Nanobody Edits Against an Ankyrin Repeat Protein

The target is an ankyrin repeat domain-containing protein from Parelaphostrongylus tenuis.

Target sequence: MTASDLKTQPLRKAAFFNDVQSIAQLIEAGRSLYEQDMHGNTAFLISTMLGHREATALLLAHNAPVKVKNCDGWNPLIEAVSYGDRQIMTEVLRKLKTQSRMGPS

Starting nanobody, numbered sequentially rather than by an antibody scheme: QVQLQESGGGLVQAGGSLRLSCVASGRTEDIDIMVWFRQAPGKERKFVAAIQGGRTRYAESVKGRFTISRDNAKNTVHLQMNSLKPEDTAVYYCHSISSSTGDEYWGKGTQVTVSS

Predicted structure:
């Protein structure tokens, strides 16, 4: 990924394609985990919706917000449960408890 | 606190149907998602179906045969199980999750046995 790509490529696009290398590089370059598209989707919400386990795990490791909803009020919990990946579900639930006590801001 | 109680399990012939119910009591206004899991003897507990705000999801092994539904007025979730197979034999657990707090609640389970 070029220096120009690091400045212009959205984190959510890397999440859409399960591009874990680009996700890591974009996060290291300071891209916000709170960036939302015109539908209110974050990179984390996109990766969970598409079943991208590696991207989802990486975003969780960087403390991506899990209490996010898109413009339709949709959140990642039902997808996390439905994929049957206990590690991802456990991490989402753990972060829900932690982020809930501090509240979204 | 939320308490979950399953009912409707039993013995049924292959090809038959059962309808499970899970009644939630206590602080039910915090419940966001209702889930059915099942556990066959000696196996791990596995996802069956979930419902959240009108959205539903199913395990691939039950799609087209099982239907999850929710009656919020009665704080009840149902699992309609059609075209049952011996491999559907398991204890079925009701599970709920608060998406705002991450708190989880489990029922005690109801046995479903499908004979050939």
């Amino acid at each position: 990924m070029t220096a120009s790509d690091l400045k212009t490529q959205p984190l959510r696009k890397a999440a859409f394609f399960n591009d874990v290398q680009s996700i890591a590089q974009l996060i290291e370059a300071g891209r916000s985990l709170y960036e939302q598209d015109m539908h209110g989707n974050t990179a984390f919400l996109i990766s969970t919706m598409l079943g991208h386990r590696e991207a989802t795990a990486l975003l969780l490791a960087h403390n991506a917000p899990v209490k996010v909803k898109n413009c339709d009020g949709w959140n990642p919990l039902i997808e996390a449960v439905s994929y049957g990946d206990r590690q991802i579900m456990t991490e989402v639930l753990r972060k829900l408890k932690t982020q809930s006590r501090m509240g979204p801001s | 606190q939320v308490q979950l109680q399953e009912s409707g399990g039993g013995l049924v012939q292959a090809g038959g149907s059962l309808r499970l119910s899970c009644v939630a009591s206590g602080r039910t206004e915090d419940i966001d998602i209702m889930v059915w899991f099942r556990q066959a003897p000696g196996k791990e507990r596995k996802f069956v179906a979930a419902i959240q705000g009108g959205r539903t999801r199913y395990a691939e092994s039950v799609k087209g045969r099982f239907t999850i539904s929710r009656d919020n007025a009665k704080n009840t979730v149902h699992l309609q199980m059609n075209s049952l197979k011996p491999e559907d034999t398991a204890v079925y657990y009701c599970h709920s999750i608060s998406s705002s707090t991450g708190d989880e609640y489990w029922g005690k389970g109801t046995q479903v046995t499908v004979s050939s």

Every structure here is computed, and every verdict on binding is a prediction drawn from those structures, not a measurement.

Design 1. Q: What is your verdict on Glu104→Ile in the binder's CDR3: a help, a hindrance, or neither for predicted binding? A: A large hindrance. In the incumbent, meaning the best design so far, Glu104 rests against target Leu93. Isoleucine might seem a natural partner for leucine, yet the edited nanobody has no reliable placement on the target, so contacts cannot explain the loss. The starting design remains the incumbent.

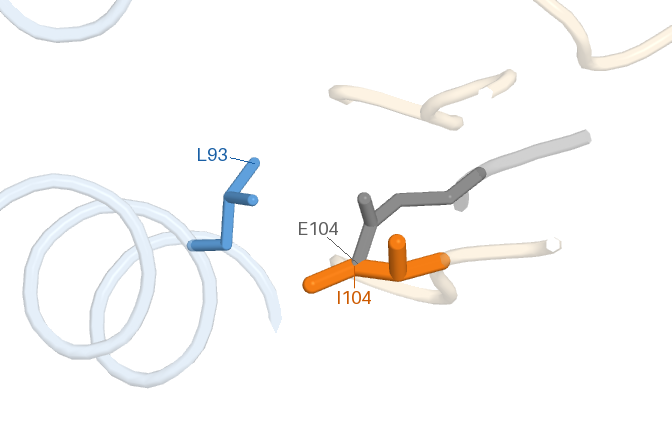
Glu104→Ile beside target Leu93, with the old side chain in gray, the new one in orange and the target in blue. In every panel, a dashed line is a polar contact in that particular model; the text goes by what most predictions agree on, which may be fewer bonds.

Design 2. Q: Tell me if Gly102→Leu in CDR3 compromises predicted binding. A: Yes, predicted binding is compromised. Gly102 only grazes target Leu93, Leu96 and Lys97, and with leucine the binding arrangement becomes uncertain. The loop may need glycine's small size or its backbone freedom. Gly102 stays.

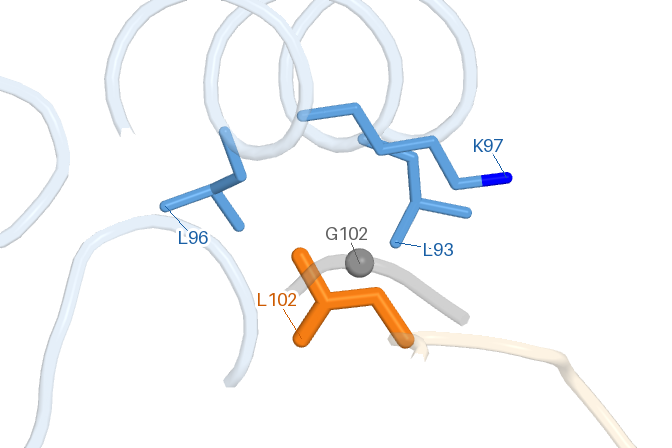
Gly102→Leu with target Leu93, Leu96 and Lys97.

Design 3. Q: True or false: the Arg57→Tyr design is predicted to bind less tightly than the incumbent. A: True, far less tightly. Arg57, in CDR2, lies against target Ile78 and Ser82 and forms a salt bridge with target Glu79. Tyrosine cannot supply that positive charge, which may be why the design finds no convincing fit. Arg57 is kept.

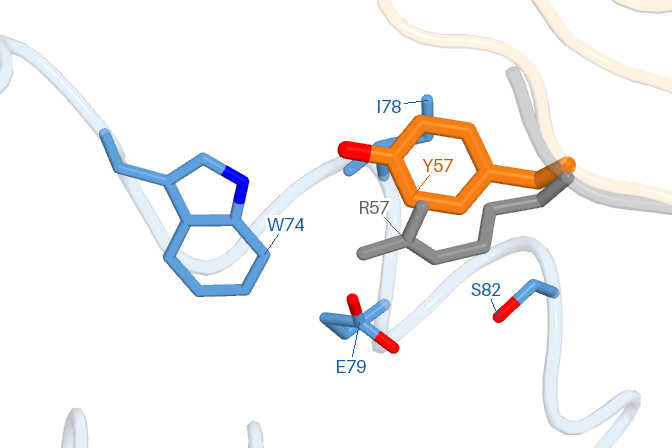
Arg57→Tyr, laid onto the earlier design's pose, with target Trp74, Ile78, Glu79 and Ser82.

Design 4. Q: Weaker or stronger in prediction: the binder with Ser99→Leu in CDR3? A: Stronger. Serine hardly reaches target Asn75, Leu77 and Leu96, whereas leucine settles against target Lys69 and Asn75. Binder Asp32 also gains a salt bridge to target Lys69, and binder Ser100 and Gly102 gain backbone hydrogen bonds to target Lys67 and Lys97, respectively. The larger side chain probably fills a gap and helps seat the loop. This design becomes the incumbent.

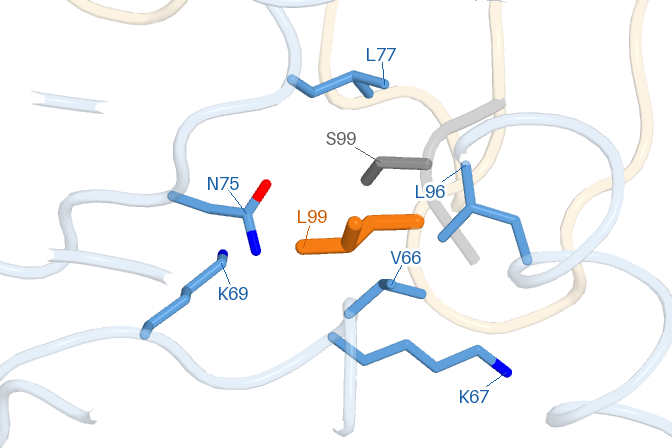
Ser99→Leu with target Lys67, Lys69, Asn75, Leu77 and Leu96.

Design 5. Q: Would you expect Val35→Trp in CDR1 to help this binder engage the target? A: No, it is predicted to hinder engagement severely. Val35 makes a compact hydrophobic contact with Val81 on a target helix. With tryptophan no dependable pose emerges, plausibly because its double ring is too large for that space. Val35 stays.

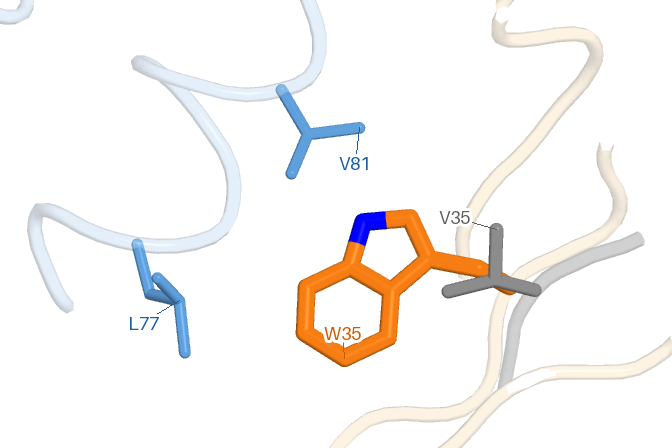
Val35→Trp with target Leu77 and Val81.

Design 6. Q: Your verdict on Val35→Tyr: a help, a hindrance, or neither for predicted binding? A: A large hindrance. Valine's contact with target Val81 again gives way to a complex that cannot be placed with confidence. Two aromatic residues faring alike suggests that there is little spare room here. The edit is dropped.

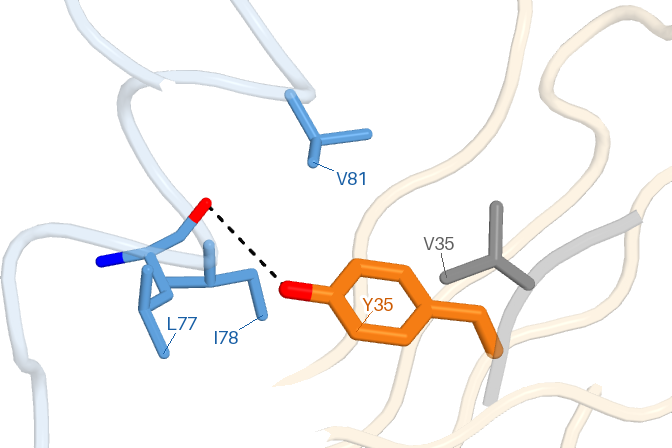
Val35→Tyr with target Leu77, Ile78 and Val81.

Design 7. Q: Tell me if Asp103→Thr in CDR3 compromises predicted binding. A: No, predicted binding is about the same. Asp103 only brushes target Lys97, and threonine has no consistent partner. Binder Asp32 gains a hydrogen bond to target Asn75, while binder Ile33 loses contact with target Val81 and binder Gly102 loses its backbone bond to target Lys97. These changes may roughly cancel. The incumbent keeps Asp103.

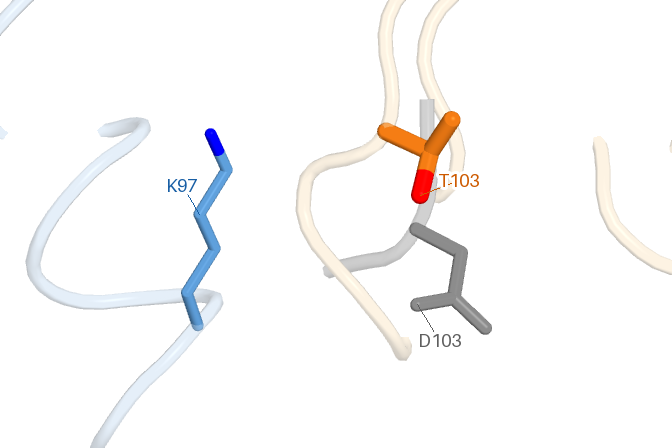
Asp103→Thr with target Lys97.

Design 8. Q: True or false: the Gly102→Tyr design is predicted to bind less tightly than the incumbent. A: True, by a wide margin. The incumbent's Gly102 uses its backbone to hydrogen-bond with target Lys97, but the tyrosine design has no trustworthy pose. As with leucine, a side chain may crowd or reshape this part of CDR3. Glycine is retained.

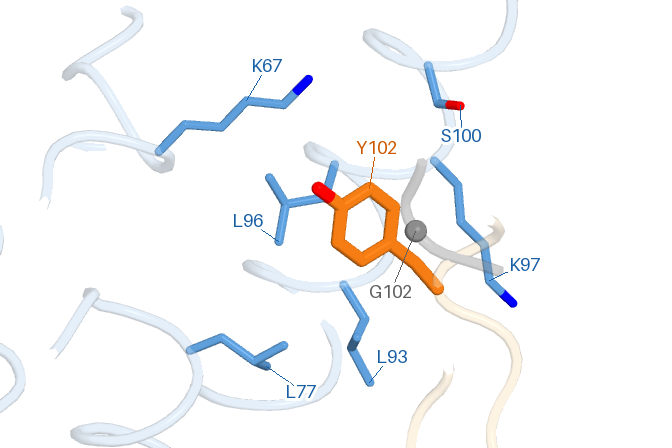
Gly102→Tyr with target Lys67, Leu77, Leu93, Leu96, Lys97 and Ser100.

Design 9. Q: Weaker or stronger in prediction: the binder with Thr101→Lys in CDR3? A: Stronger. Threonine skims target Lys67, Leu96, Lys97 and Ser100, and lysine skims the same residues apart from Lys67. The salt bridge from binder Asp32 to target Lys69 disappears, as does the backbone bond from binder Gly102 to target Lys97, so the contacts do not explain the gain. The new incumbent carries Leu99 and Lys101.

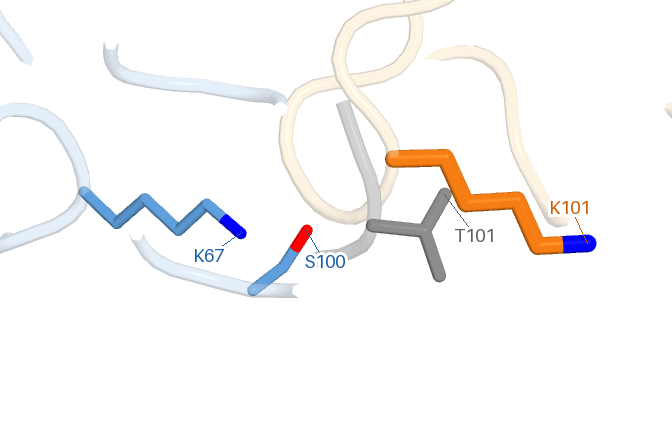
Thr101→Lys with target Lys67 and Ser100.

Design 10. Q: Would you expect Leu99→Ile to help this binder engage the target? A: No, it is expected to hinder engagement. Leu99 now lies against target Lys67, Asn75 and Leu96. Isoleucine keeps Asn75 but trades the others for target Leu77. Since the two side chains are the same size, branching closer to the backbone probably fits this surface less well. Leu99 stays.

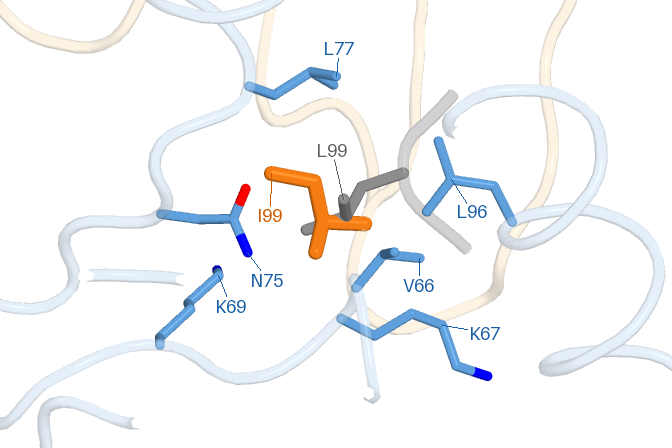
Leu99→Ile with target Lys67, Asn75, Leu77 and Leu96.

Design 11. Q: Is Ser100→Asp in the binder's CDR3 a help, a hindrance, or neither for predicted binding? A: A large hindrance. Binder Ser100 makes backbone hydrogen bonds to target Lys67 and the target's own Ser100. Aspartate keeps only the bond to Lys67 and forms no salt bridge with it. Binder Gln52 also exchanges a hydrogen bond to the backbone of target Ile78 for one to target Asn75. An unpaired charge may be costly here. Serine is kept.

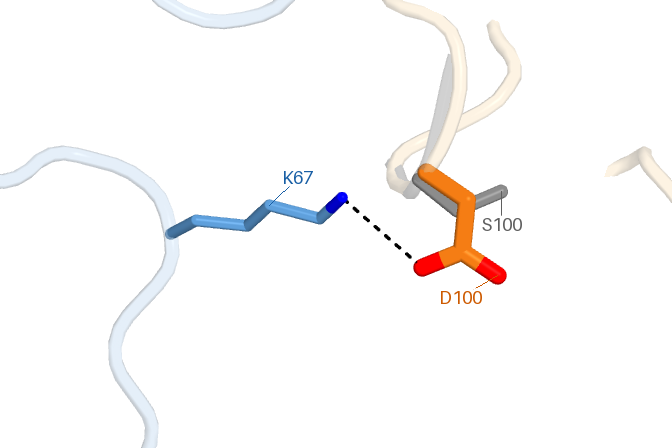
Binder Ser100→Asp with target Lys67.

Design 12. Q: Tell me if Leu99→Met compromises predicted binding. A: Yes, it does. Methionine preserves leucine's contacts with target Lys67, Asn75 and Leu96 and adds Leu77, while binder Gln52 again moves its hydrogen bond from the backbone of target Ile78 to Asn75. Touching more residues is not enough, perhaps because a flexible methionine costs more to hold in place. Leu99 remains.

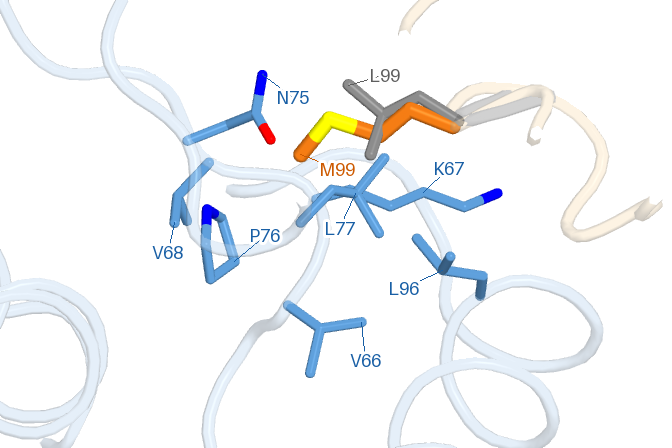
Leu99→Met with target Lys67, Asn75, Leu77 and Leu96.

Design 13. Q: True or false: the Asp32→Ser design is predicted to bind less tightly than the incumbent. A: True, much less tightly. Asp32, in CDR1, now only grazes target Leu77, and serine makes no lasting contact, so direct contacts do not account for the drop. The earlier salt bridge to target Lys69 hints that a negative charge may still be useful at a distance. Asp32 stays.

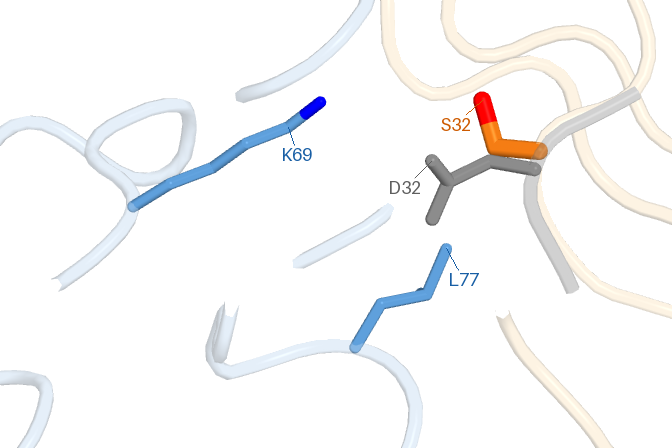
Asp32→Ser with target Lys69 and Leu77.

Design 14. Q: Weaker or stronger in prediction: the binder with Gly102→Ser? A: Much weaker. Glycine lightly touches target Leu93, Leu96 and Lys97. Serine presses on Leu96 and hydrogen-bonds to its backbone and to target Lys67. Binder Phe37 gains contact with target Met89, and binder Leu99 gains target Leu77 and a backbone bond to Lys67. However, binder Val35 leaves target Val81, and binder Ser100 loses its backbone bond to Lys67. Even a small side chain seems to rearrange the interface unfavorably. Gly102 is kept.

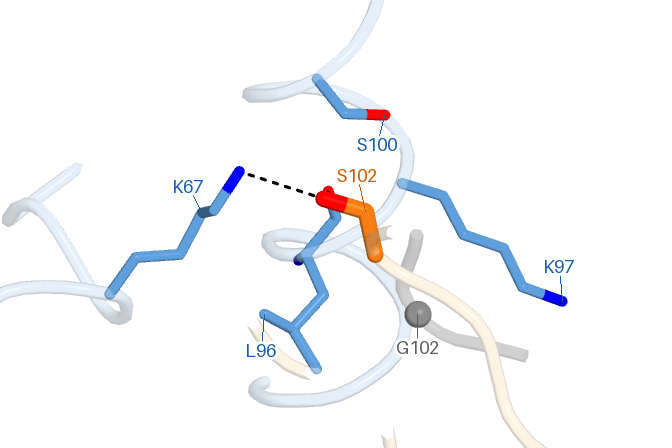
Gly102→Ser with target Lys67, Leu96, Lys97 and Ser100.

Design 15. Q: Would you expect Ala50→Gly in CDR2 to help this binder engage the target? A: Yes, it is predicted to help. Alanine sits against target Ile78, which glycine scarcely reaches, but binder Gln52 gains a hydrogen bond to the backbone of target Asn75. Removing the methyl group may let CDR2 settle more comfortably around Ile78. Gly50 joins Leu99 and Lys101 in the incumbent.

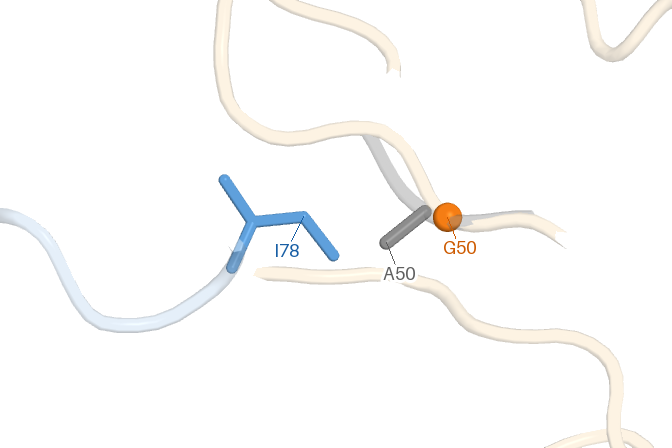
Ala50→Gly with target Ile78.

Design 16. Q: Your verdict on Ile33→Leu in CDR1: a help, a hindrance, or neither for predicted binding? A: Neither, really. Both side chains cover target Leu77, Ile78 and Val81, suggesting that this hydrophobic patch accepts either shape. A salt bridge that the incumbent now makes between binder Asp103 and target Lys97 is lost without evident cost. Ile33 stays.

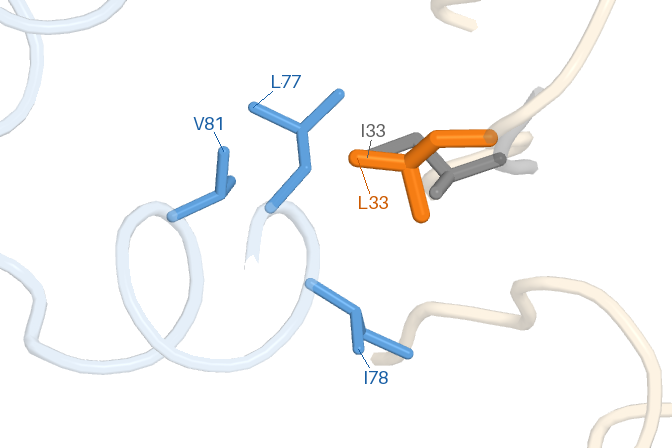
Ile33→Leu with target Leu77, Ile78 and Val81.

Design 17. Q: Tell me if Ile97→Phe in CDR3 compromises predicted binding. A: Yes, severely. Ile97 nestles against target Leu77 and Leu93, and phenylalanine also reaches Leu96. Binder Phe37 gains target Met89, but binder Ile33 loses target Val81 and binder Asp103 loses its salt bridge to target Lys97. The ring may act as a wedge that disturbs neighboring contacts. Ile97 is retained.

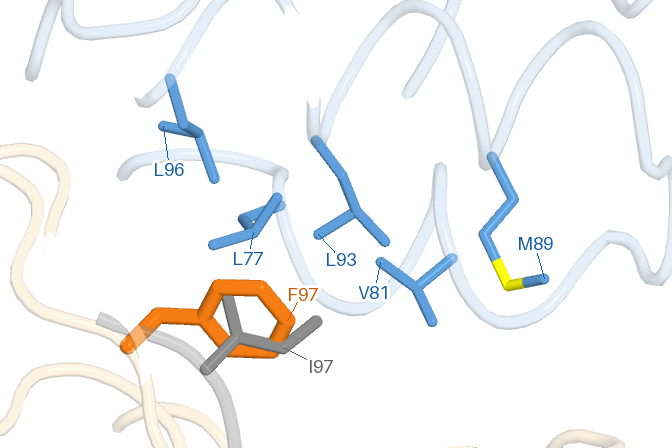
Ile97→Phe with target Leu77, Val81, Met89, Leu93 and Leu96.

Design 18. Q: True or false: the Asp103→Tyr design is predicted to bind less tightly than the incumbent. A: True, its predicted binding is weaker. Aspartate pairs with target Lys97, while tyrosine finds no stable partner. Binder Gln52 and Leu99 gain contacts with target Trp74 and Lys67, respectively, but binder Arg55 loses its hydrogen bond to the backbone of target Asn75 and its salt bridge to Glu79. Since threonine is tolerated here in an earlier incumbent, and Ile33→Leu sheds the Lys97 bridge harmlessly, tyrosine's bulk or the Arg55 losses may matter more than the missing charge. Asp103 stays.

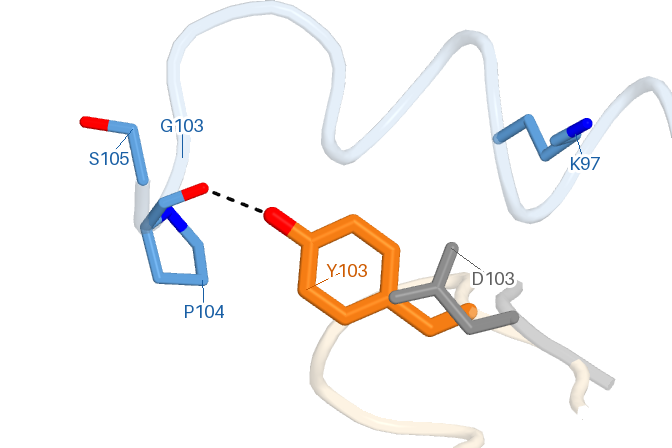
Asp103→Tyr with target Lys97, Gly103, Pro104 and Ser105.

Design 19. Q: Weaker or stronger in prediction: the binder with Gly50→Leu? A: Much weaker. Where glycine just brushes target Ile78, leucine presses on Ile78 and Val81, and the nanobody shifts. Binder Arg55 gains a hydrogen bond to the backbone of target Asp72, and binder Arg57 meets target Trp74 and bonds to Ser82. In exchange, binder Ile33 leaves target Val81, binder Glu44 loses its salt bridge to target Arg86, and binder Gln52 loses its bond to the backbone of target Asn75. With glycine also ahead of alanine, space here appears tight. Gly50 remains.

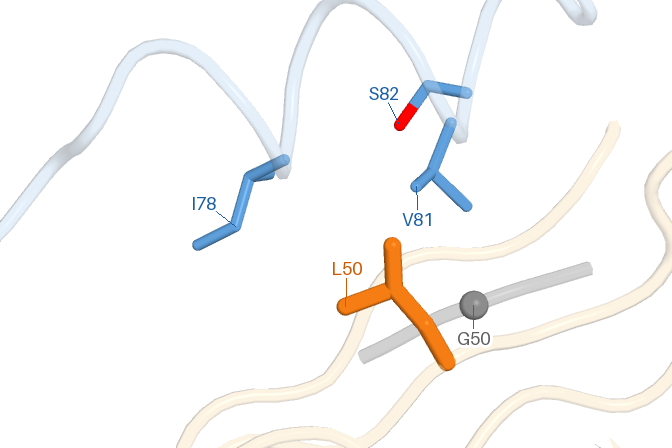
Gly50→Leu with target Ile78, Val81 and Ser82.

The best design overall is design 15, carrying Ala50→Gly, Ser99→Leu and Thr101→Lys. It is predicted to bind far better than the starting nanobody, although confidence in its modelled interface is only moderate.

Final sequence: QVQLQESGGGLVQAGGSLRLSCVASGRTEDIDIMVWFRQAPGKERKFVAGIQGGRTRYAESVKGRFTISRDNAKNTVHLQMNSLKPEDTAVYYCHSISLSKGDEYWGKGTQVTVSS

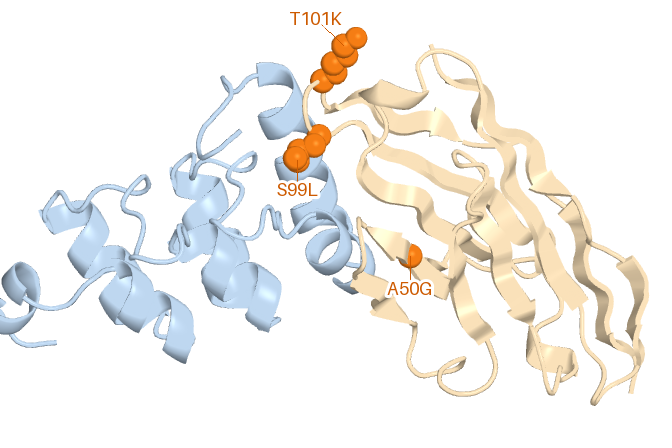
The whole final complex, with the target in pale blue, the binder in pale orange and the side chains that differ from the start as orange spheres.

The predictions favor a binder that covers the target's hydrophobic helical surface without overfilling it. Binder Ile33, for which leucine serves about equally, covers target Leu77, Ile78 and Val81. A compact Val35 and the framework's Phe37 and Phe47 also meet target Val81, while binder Ile97 spans target Leu77 and Leu93.

Around that core, the favored design places polar partners. Binder Arg55 and Arg57 pair with target Glu79, binder Glu44 with target Arg86, and the apparently more dispensable binder Asp103 with target Lys97. Binder Gln52 bonds to the target backbone at Asn75 and Ile78, and binder Ser100 makes a backbone bond to target Lys67. The predictions also prefer leucine at binder position 99, against target Asn75 and Leu96, and glycine at binder positions 50 and 102. They favor binder Asp32, Lys101 and Glu104 too, for reasons the contacts leave unclear.

In the binder, the predictions argue against aromatic rings at 35 and 97, tyrosine at 57 or 103, leucine at 50, aspartate at 100 and every side chain tried at 102. Extra contacts alone are a poor guide on this target, since several edits add them and still weaken predicted binding.